An antibody Fv against a limonene-1,2-epoxide hydrolase domain

The target is a limonene-1,2-epoxide hydrolase domain-containing protein from Alphaproteobacteria, possibly represented here by a single domain.

Target sequence: MMTNRDQALAFIELWSRRDLDAILAAMTDDCFYHNIPWPPLVGRDAIREGLAMFVGDAEAIDWRVLHAAETPDGAVLTERLDRFLIKGQWIEMPVMGTFELRDGLIARWRDYFDAAQFQQAMAALA

Starting Fv: VH: QITLKESGPTLVKPTQTLTLTCTVSGFSVSTALMNWIRQPPGKALEWLGVIDVNELKFYNAAFMSRLTITKDNSKNQVVLTMNNMDPVDTATYYCARYAVTSGGAYLAYWGQGTLVTVSS VL: DIQMTQSPSSLSASVGDRVTITCKASQDISKRLAWYQQKPGKAPKLLIYDADKLQTGVPDRFSGSGYGTDFTFTISSLQPEDIATYFCQQYYNSNRTFGQGTKLEIK

Predicted structure:
Amino acid sequence: MMTNRDQALAFIELWSRRDLDAILAAMTDDCFYHNIPWPPLVGRDAIREGLAMFVGDAEAIDWRVLHAAETPDGAVLTERLDRFLIKGQWIEMPVMGTFELRDGLIARWRDYFDAAQFQQAMAALA
Amino acid sequence: QITLKESGPTLVKPTQTLTLTCTVSGFSVSTALMNWIRQPPGKALEWLGVIDVNELKFYNAAFMSRLTITKDNSKNQVVLTMNNMDPVDTATYYCARYAVTSGGAYLAYWGQGTLVTVSS
Amino acid sequence: DIQMTQSPSSLSASVGDRVTITCKASQDISKRLAWYQQKPGKAPKLLIYDADKLQTGVPDRFSGSGYGTDFTFTISSLQPEDIATYFCQQYYNSNRTFGQGTKLEIK
């Protein structure tokens, strides 16, 4: 039986395949996805639109989990280095993320990161 | 029914700033990826840029120093601003919306376009 | 930038003919390619996405195939209303690029 931590790690690894349908299928239909600097996205349709540029347009995705822990109530906490290959250049973002699961699917997901660092990396692309 | 309509000036003088507005119906710009594309007369289409649901902007590198794309969610509009216009910028300008599949984001819905002429 | 090269640049064919247009990408773009039809003075119309998937409402005489760098667009039996310019577009990366177009005329 997979732990919530193992399920969240499998979900993170799924992103290397750049398959948006597979990513959404691993979420509940009412999933709450919040990149904290930006407004939250609720439900698969909103999440699909919000992920289009990161999943569809990246040439490669390599999200590296540095640490992962599961709380006694089943939440999963991760420290990651999220890497995206865009216009031939790797953009690397330190991220702290939280995952809550329901019936083996991601039900709530929050990512904490420095939005100014992200904007600077995007602006530097040639 | 999804519709997109470009509006703005049809004649601009060299060095002036072009502002075009795309007004949409049948969907909300707040939940869509909105693009601007242009086509010089008799030439290939050129993608200018996109603004996503989080208002992140991705521009064609050839234009990014002169180009700004913004949304007005309350008016259901997307705006293109392009500085320092030159006669070579004469083109039909289109707004368009992406559709998104596992294969990526592609230009599924287009406005009718508006011709902008840059001359003295 | 990913360059998209179409062949031929123009083509004349008779009603009922099978028409084939090719598009070559300067690098592997997987299946991330769309085909558009543009009639004079009109906006482009999406026909094919993901290399081989037919857009809703498009007649099935239109088809596409290919993967990687070499892609083909086919009209199985040319109709009078198919007079247009056809072009491909890659969406493998953020800087979308288009083929230069193929002008199709009827003899």

The site centres on a helical stretch bearing E49, A52, M53, F54 and D57, with hydrophobic W38, F118 and M122 and charged R18 and D21 nearby. Binder residues always carry the prefix VH or VL, while unprefixed residues belong to the target. Numbering runs sequentially along each chain and follows no antibody scheme. All structures and effects on binding come from computational prediction, and none has been measured.

The first variant, VH T31K, replaces a CDR-H1 threonine that only grazes E49. It is predicted to be a weaker binder than the starting design, which remains the current lead. The lysine cannot be placed reliably, and so faint an original contact does not explain the loss.

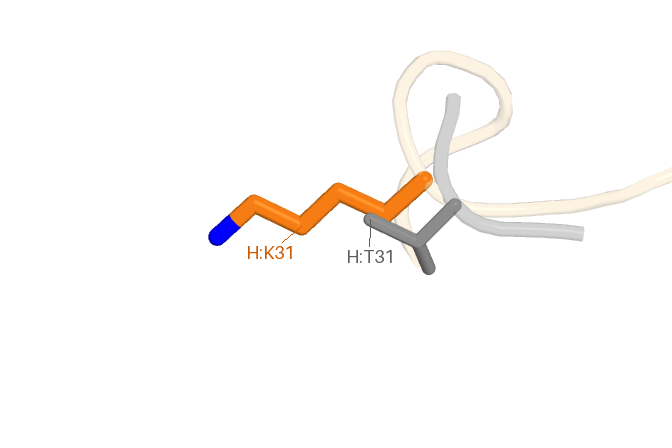
VH T31K, with the old side chain gray and the new one orange; target residues, blue in close-ups, are too distant to appear here. These views use one predicted model apiece and draw its polar contacts as dashes; a bond that most other predictions lack is treated as absent in the text.

VH D52L/L56K alters CDR-H2, where the aspartate brushes M53 and the leucine rests against W38, F54 and F118. The modelled complex is less stable, and its geometry is uncertain. A charge among aromatic rings is a plausible cost, although the effects of the two mutations cannot be separated.

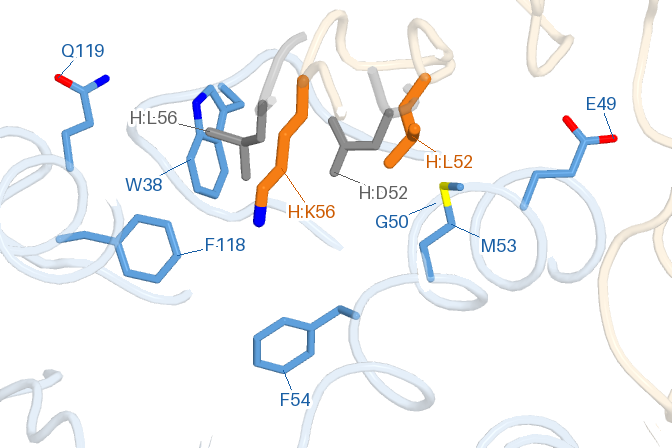
VH D52L/L56K beside target W38, M53, F54 and F118.

VH L33I changes a CDR-H1 leucine lying against E49, A52 and M53. After this mutation, the Fv is expected to bind more loosely. No dependable pose emerges, but moving the branch point toward the backbone may spoil the fit to the helix even with hydrophobicity preserved.

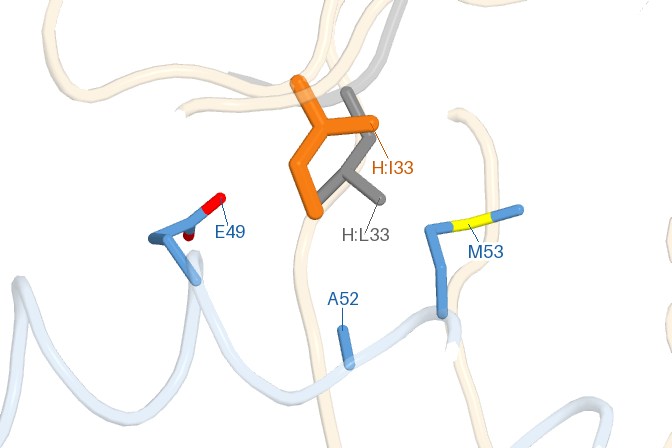
VH L33I with target E49, A52 and M53.

VH L56V/VL S94R shortens the leucine on W38, F54 and F118 and replaces a CDR-L3 serine that touches D57. This variant is computed to be a weaker binder than the current lead, and neither new residue has a trustworthy position. Valine may fall short of the aromatic patch, or arginine may be too large despite the acid nearby.

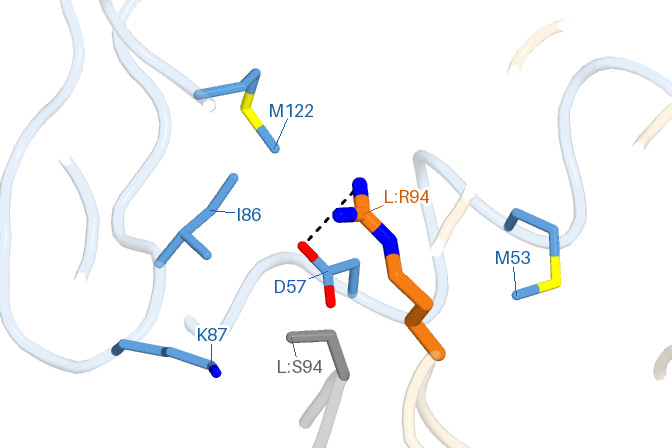
VL S94R among target M53, D57, I86, K87 and M122.

VH G103N adds a side chain at a CDR-H3 position with no persistent target contact. The predicted complex is more stable, and the variant becomes the current lead. The asparagine also lacks a steady partner, though VH V53 now reaches L41. An indirect effect on loop shape is possible, but the contacts leave the cause open.

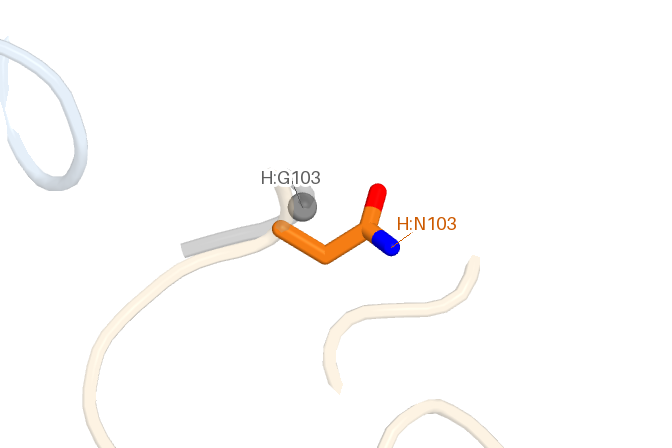
VH G103N, with no target residue near enough to draw.

VH Y98W enlarges a CDR-H3 tyrosine that skims E49 and M53. The prediction is for looser binding. The tryptophan's placement is unresolved; its broader ring may be hard to accommodate at the base of the loop.

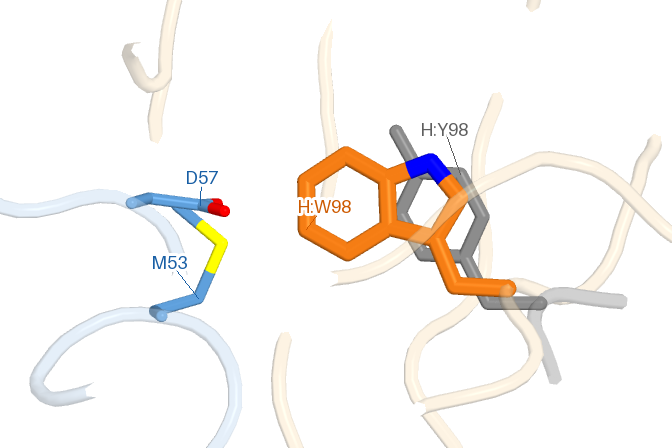
VH Y98W near target M53 and D57.

VL S94A removes the hydroxyl from the serine against D57. The variant is a stronger binder in the prediction and takes over as the current lead. Alanine keeps the D57 contact. Elsewhere VH D52 settles against M53, backbone hydrogen bonds link VH Y59 to K87 and VL Y92 to R18, and VH V53 leaves L41. The smaller side chain may let the neighbouring loops seat more closely.

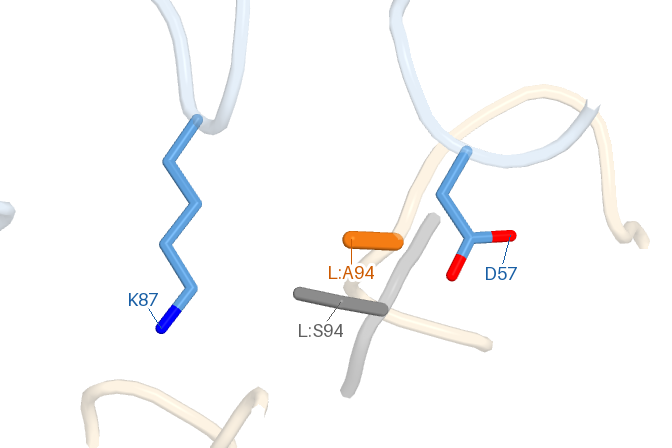
VL S94A with target D57 and K87.

VL R32Y/A94Y replaces that alanine on D57, along with a CDR-L1 arginine that hydrogen-bonds to the backbone of R18 while lying near its like charge. Following these mutations, the computed complex is far less stable and has no well-defined arrangement. Crowding at VL position 94 would agree with the arginine and alanine variants there, but losing the hydrogen bond could also contribute.

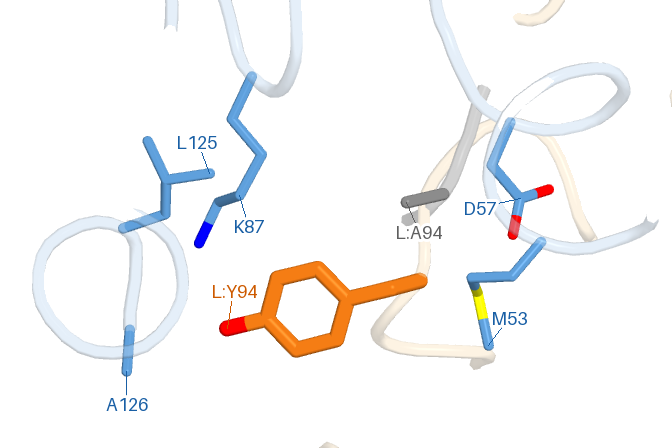
VL A94Y with target M53, D57, K87, L125 and A126.

VH N54Y/A105M changes a CDR-H2 asparagine touching W38 and a CDR-H3 alanine without a lasting contact. The Fv is predicted to bind far more tightly, and both mutations enter the current lead. VH Y54 hydrogen-bonds to N35 and nestles among W38, L41, G50 and F54, while VH M105 lies across A52, M53 and G56. VH F58 gains D57 and VL A94 gains K87, as VH L33 and VH V50 release M53. Both new side chains probably bury nonpolar surface that the shorter ones missed, though this variant cannot divide the credit.

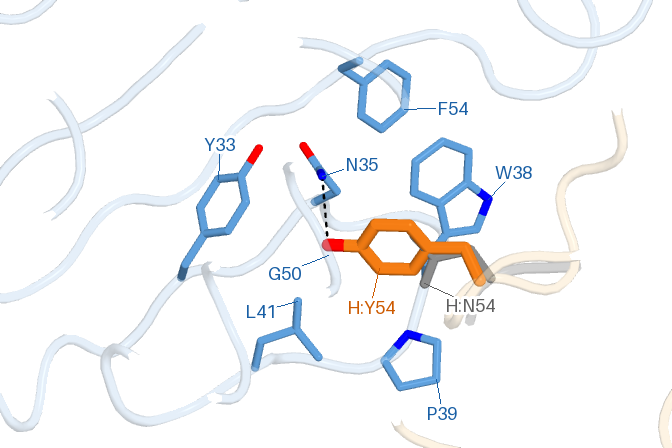
VH N54Y among target N35, W38, L41, G50 and F54.

VH S102M/VL R32E replaces a CDR-H3 serine that hydrogen-bonds to D19 and the backbone of L20 and D21, and reverses the charge of the arginine near R18. As a variant of the current lead, it is predicted to be a far weaker binder, with no reliable pose. Methionine cannot reproduce the hydroxyl's bonds, which may outweigh any relief of repulsion, or the glutamate may itself be harmful.

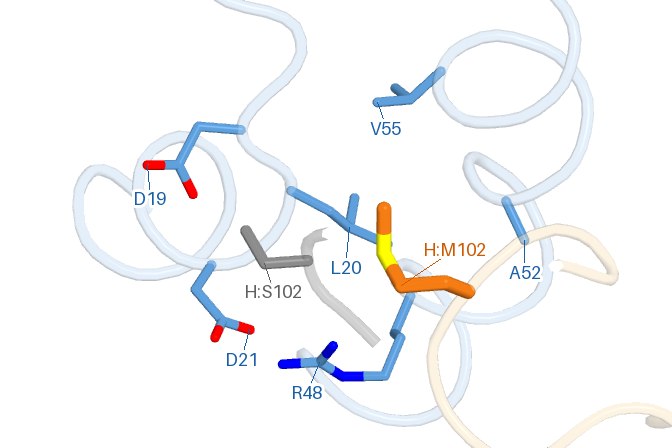
VH S102M, superimposed on the earlier design's pose, near target D19, L20, D21 and R48.

VH M105V shortens the methionine spanning A52, M53 and G56. The modelled complex is far less stable. Valine reaches only A52, and VH L33, VH V50 and VH Y98 take up M53, while VH D52 loses M53 and VH F58 loses D57. This single mutation shows that the methionine matters to the prediction, probably because its long, flexible chain can follow the helix surface.

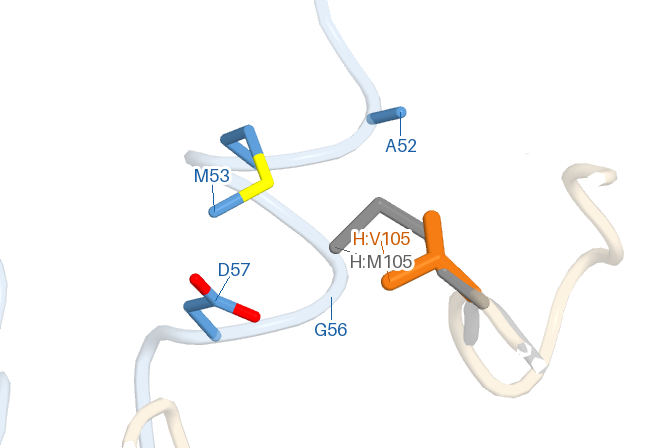
VH M105V against target A52, M53, G56 and D57.

VH Y54E/S102D puts acids in place of the tyrosine bonded to N35 beside W38 and the serine bonded to the D19 to D21 segment. The Fv is expected to bind far more loosely and cannot be positioned with confidence. Glutamate would bring charge into a largely nonpolar patch, and aspartate would face other acids, so either could be responsible.

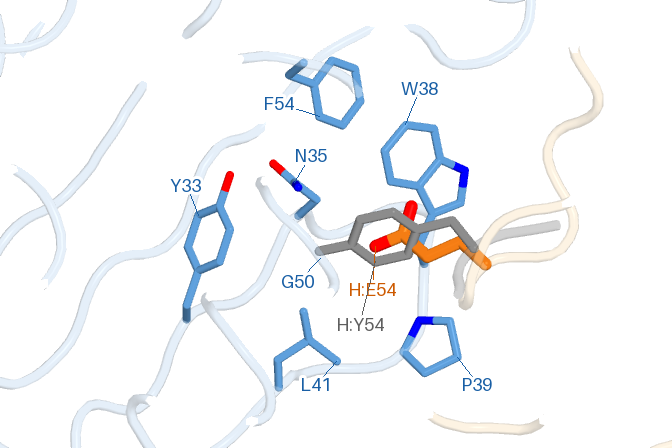
VH Y54E, overlaid on the earlier design's pose, with target N35, W38, L41 and F54.

VH T31R returns to the threonine at the edge of E49. The variant is computed to be about as effective a binder as the current lead and is not carried forward. The new arginine likewise only grazes E49, although VH R97 gains a salt bridge to that residue. Positive charge alone therefore seems unlikely to explain the earlier lysine result.

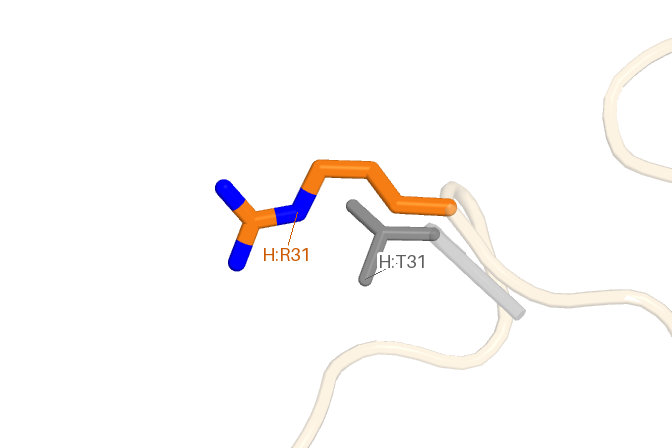
VH T31R, with no target residue within drawing distance.

VH F58L/T101R changes a CDR-H2 phenylalanine against M53, D57, I86 and M122, and a CDR-H3 threonine in marginal contact with L20 and R48. The predicted complex is more stable, making this the current lead. Leucine keeps the ring's partners, while arginine forms a salt bridge with D45 and lies along R48. VH R97 pairs with E49, VH L33 regains M53, and VH S102 trades its D19 bond for a backbone hydrogen bond to R48. VH V100 withdraws from R48 and A52. Better charge pairing is a likely contributor, but neither mutation is tested alone.

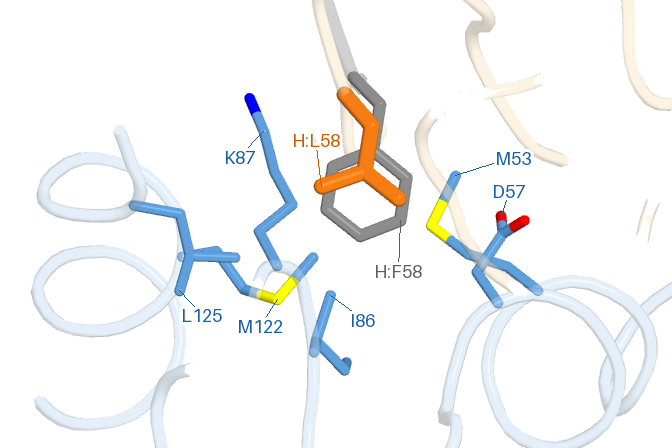
VH F58L among target M53, D57, I86 and M122.

VH V53H replaces a CDR-H2 valine resting on E49. After this mutation, the Fv is predicted to bind far more loosely. Histidine contacts L41 and G50 instead, VH Y54 loses L41, and VH L33 loses E49 and A52, although VH V100 picks up R48, E49 and A52. The larger, more polar ring appears to disturb the packing of its neighbours.

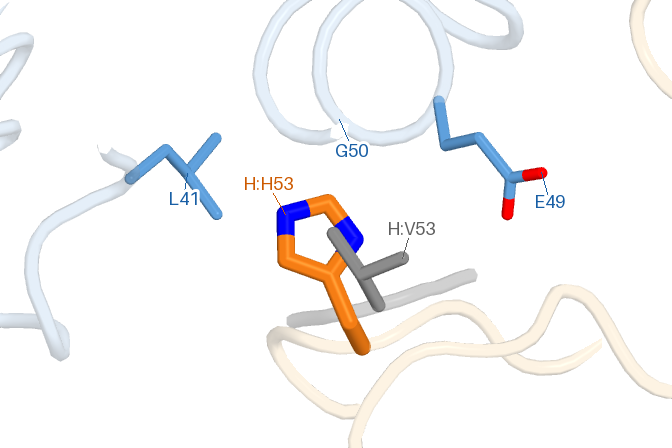
VH V53H with target L41, E49 and G50.

VH V53N/M105V changes the same valine on E49 and the methionine, now on A52 and G56. This variant is modelled as a far weaker binder than the current lead. Asparagine scarcely reaches L41 and G50, and the new valine retains only A52. VH Y54 loses L41 and G50 and VH L33 loses A52, despite added contacts from VH L56 and VH V100. Since VH M105V was already costly alone, the asparagine's share is unclear.

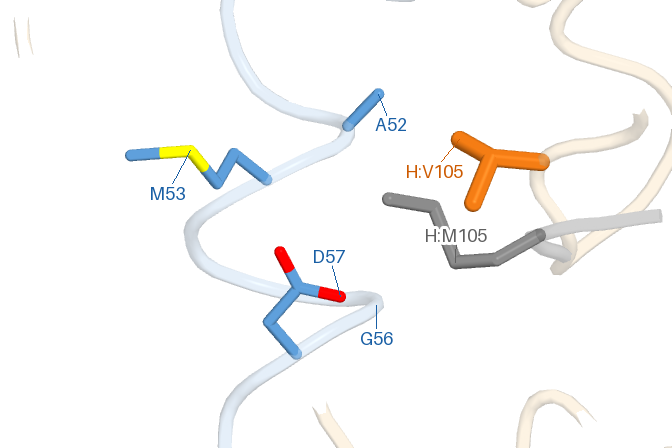
VH M105V in the double variant, beside target A52, M53, G56 and D57.

The best design overall carries VH N54Y/F58L/T101R/G103N/A105M and VL S94A. It is predicted to bind far better than the starting Fv, through a confidently modelled interface.

Final Fv: VH: QITLKESGPTLVKPTQTLTLTCTVSGFSVSTALMNWIRQPPGKALEWLGVIDVYELKLYNAAFMSRLTITKDNSKNQVVLTMNNMDPVDTATYYCARYAVRSNGMYLAYWGQGTLVTVSS VL: DIQMTQSPSSLSASVGDRVTITCKASQDISKRLAWYQQKPGKAPKLLIYDADKLQTGVPDRFSGSGYGTDFTFTISSLQPEDIATYFCQQYYNANRTFGQGTKLEIK

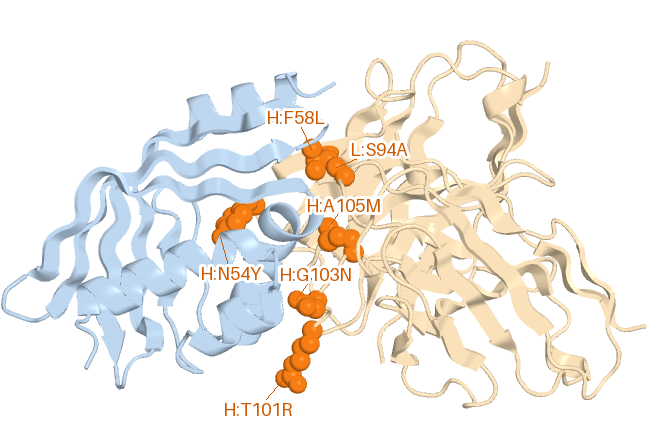
The final complex, with the target pale blue, the binder pale orange and side chains that differ from the start as orange spheres.

For this target, the predictions favor a closely fitted hydrophobic centre. VH Y54 supplies a ring for the W38 and F54 patch and a hydrogen bond to N35, with VH L56 alongside. The central helix is best met by leucine at VH 33, a compact valine at VH 53, leucine or phenylalanine at VH 58, a long methionine at VH 105 and a small alanine at VL 94.

Around that centre, they favor polar partners for the target's acids: VH R101 for D45, VH R97 for E49 and VL R96 for D57. Small, neutral hydrogen-bonding residues suit the tip of CDR-H3, where VH N103 holds the D19 to D21 segment in the final model. The predictions argue against branching near the backbone at VH 33 or VH 105, lysine at VH 31, and added bulk at VH 53 or VH 98. On the less certain evidence of paired mutations, they also discourage charges against the aromatic patch, an acid or methionine at VH 102, large residues at VL 94 and replacement of VL R32.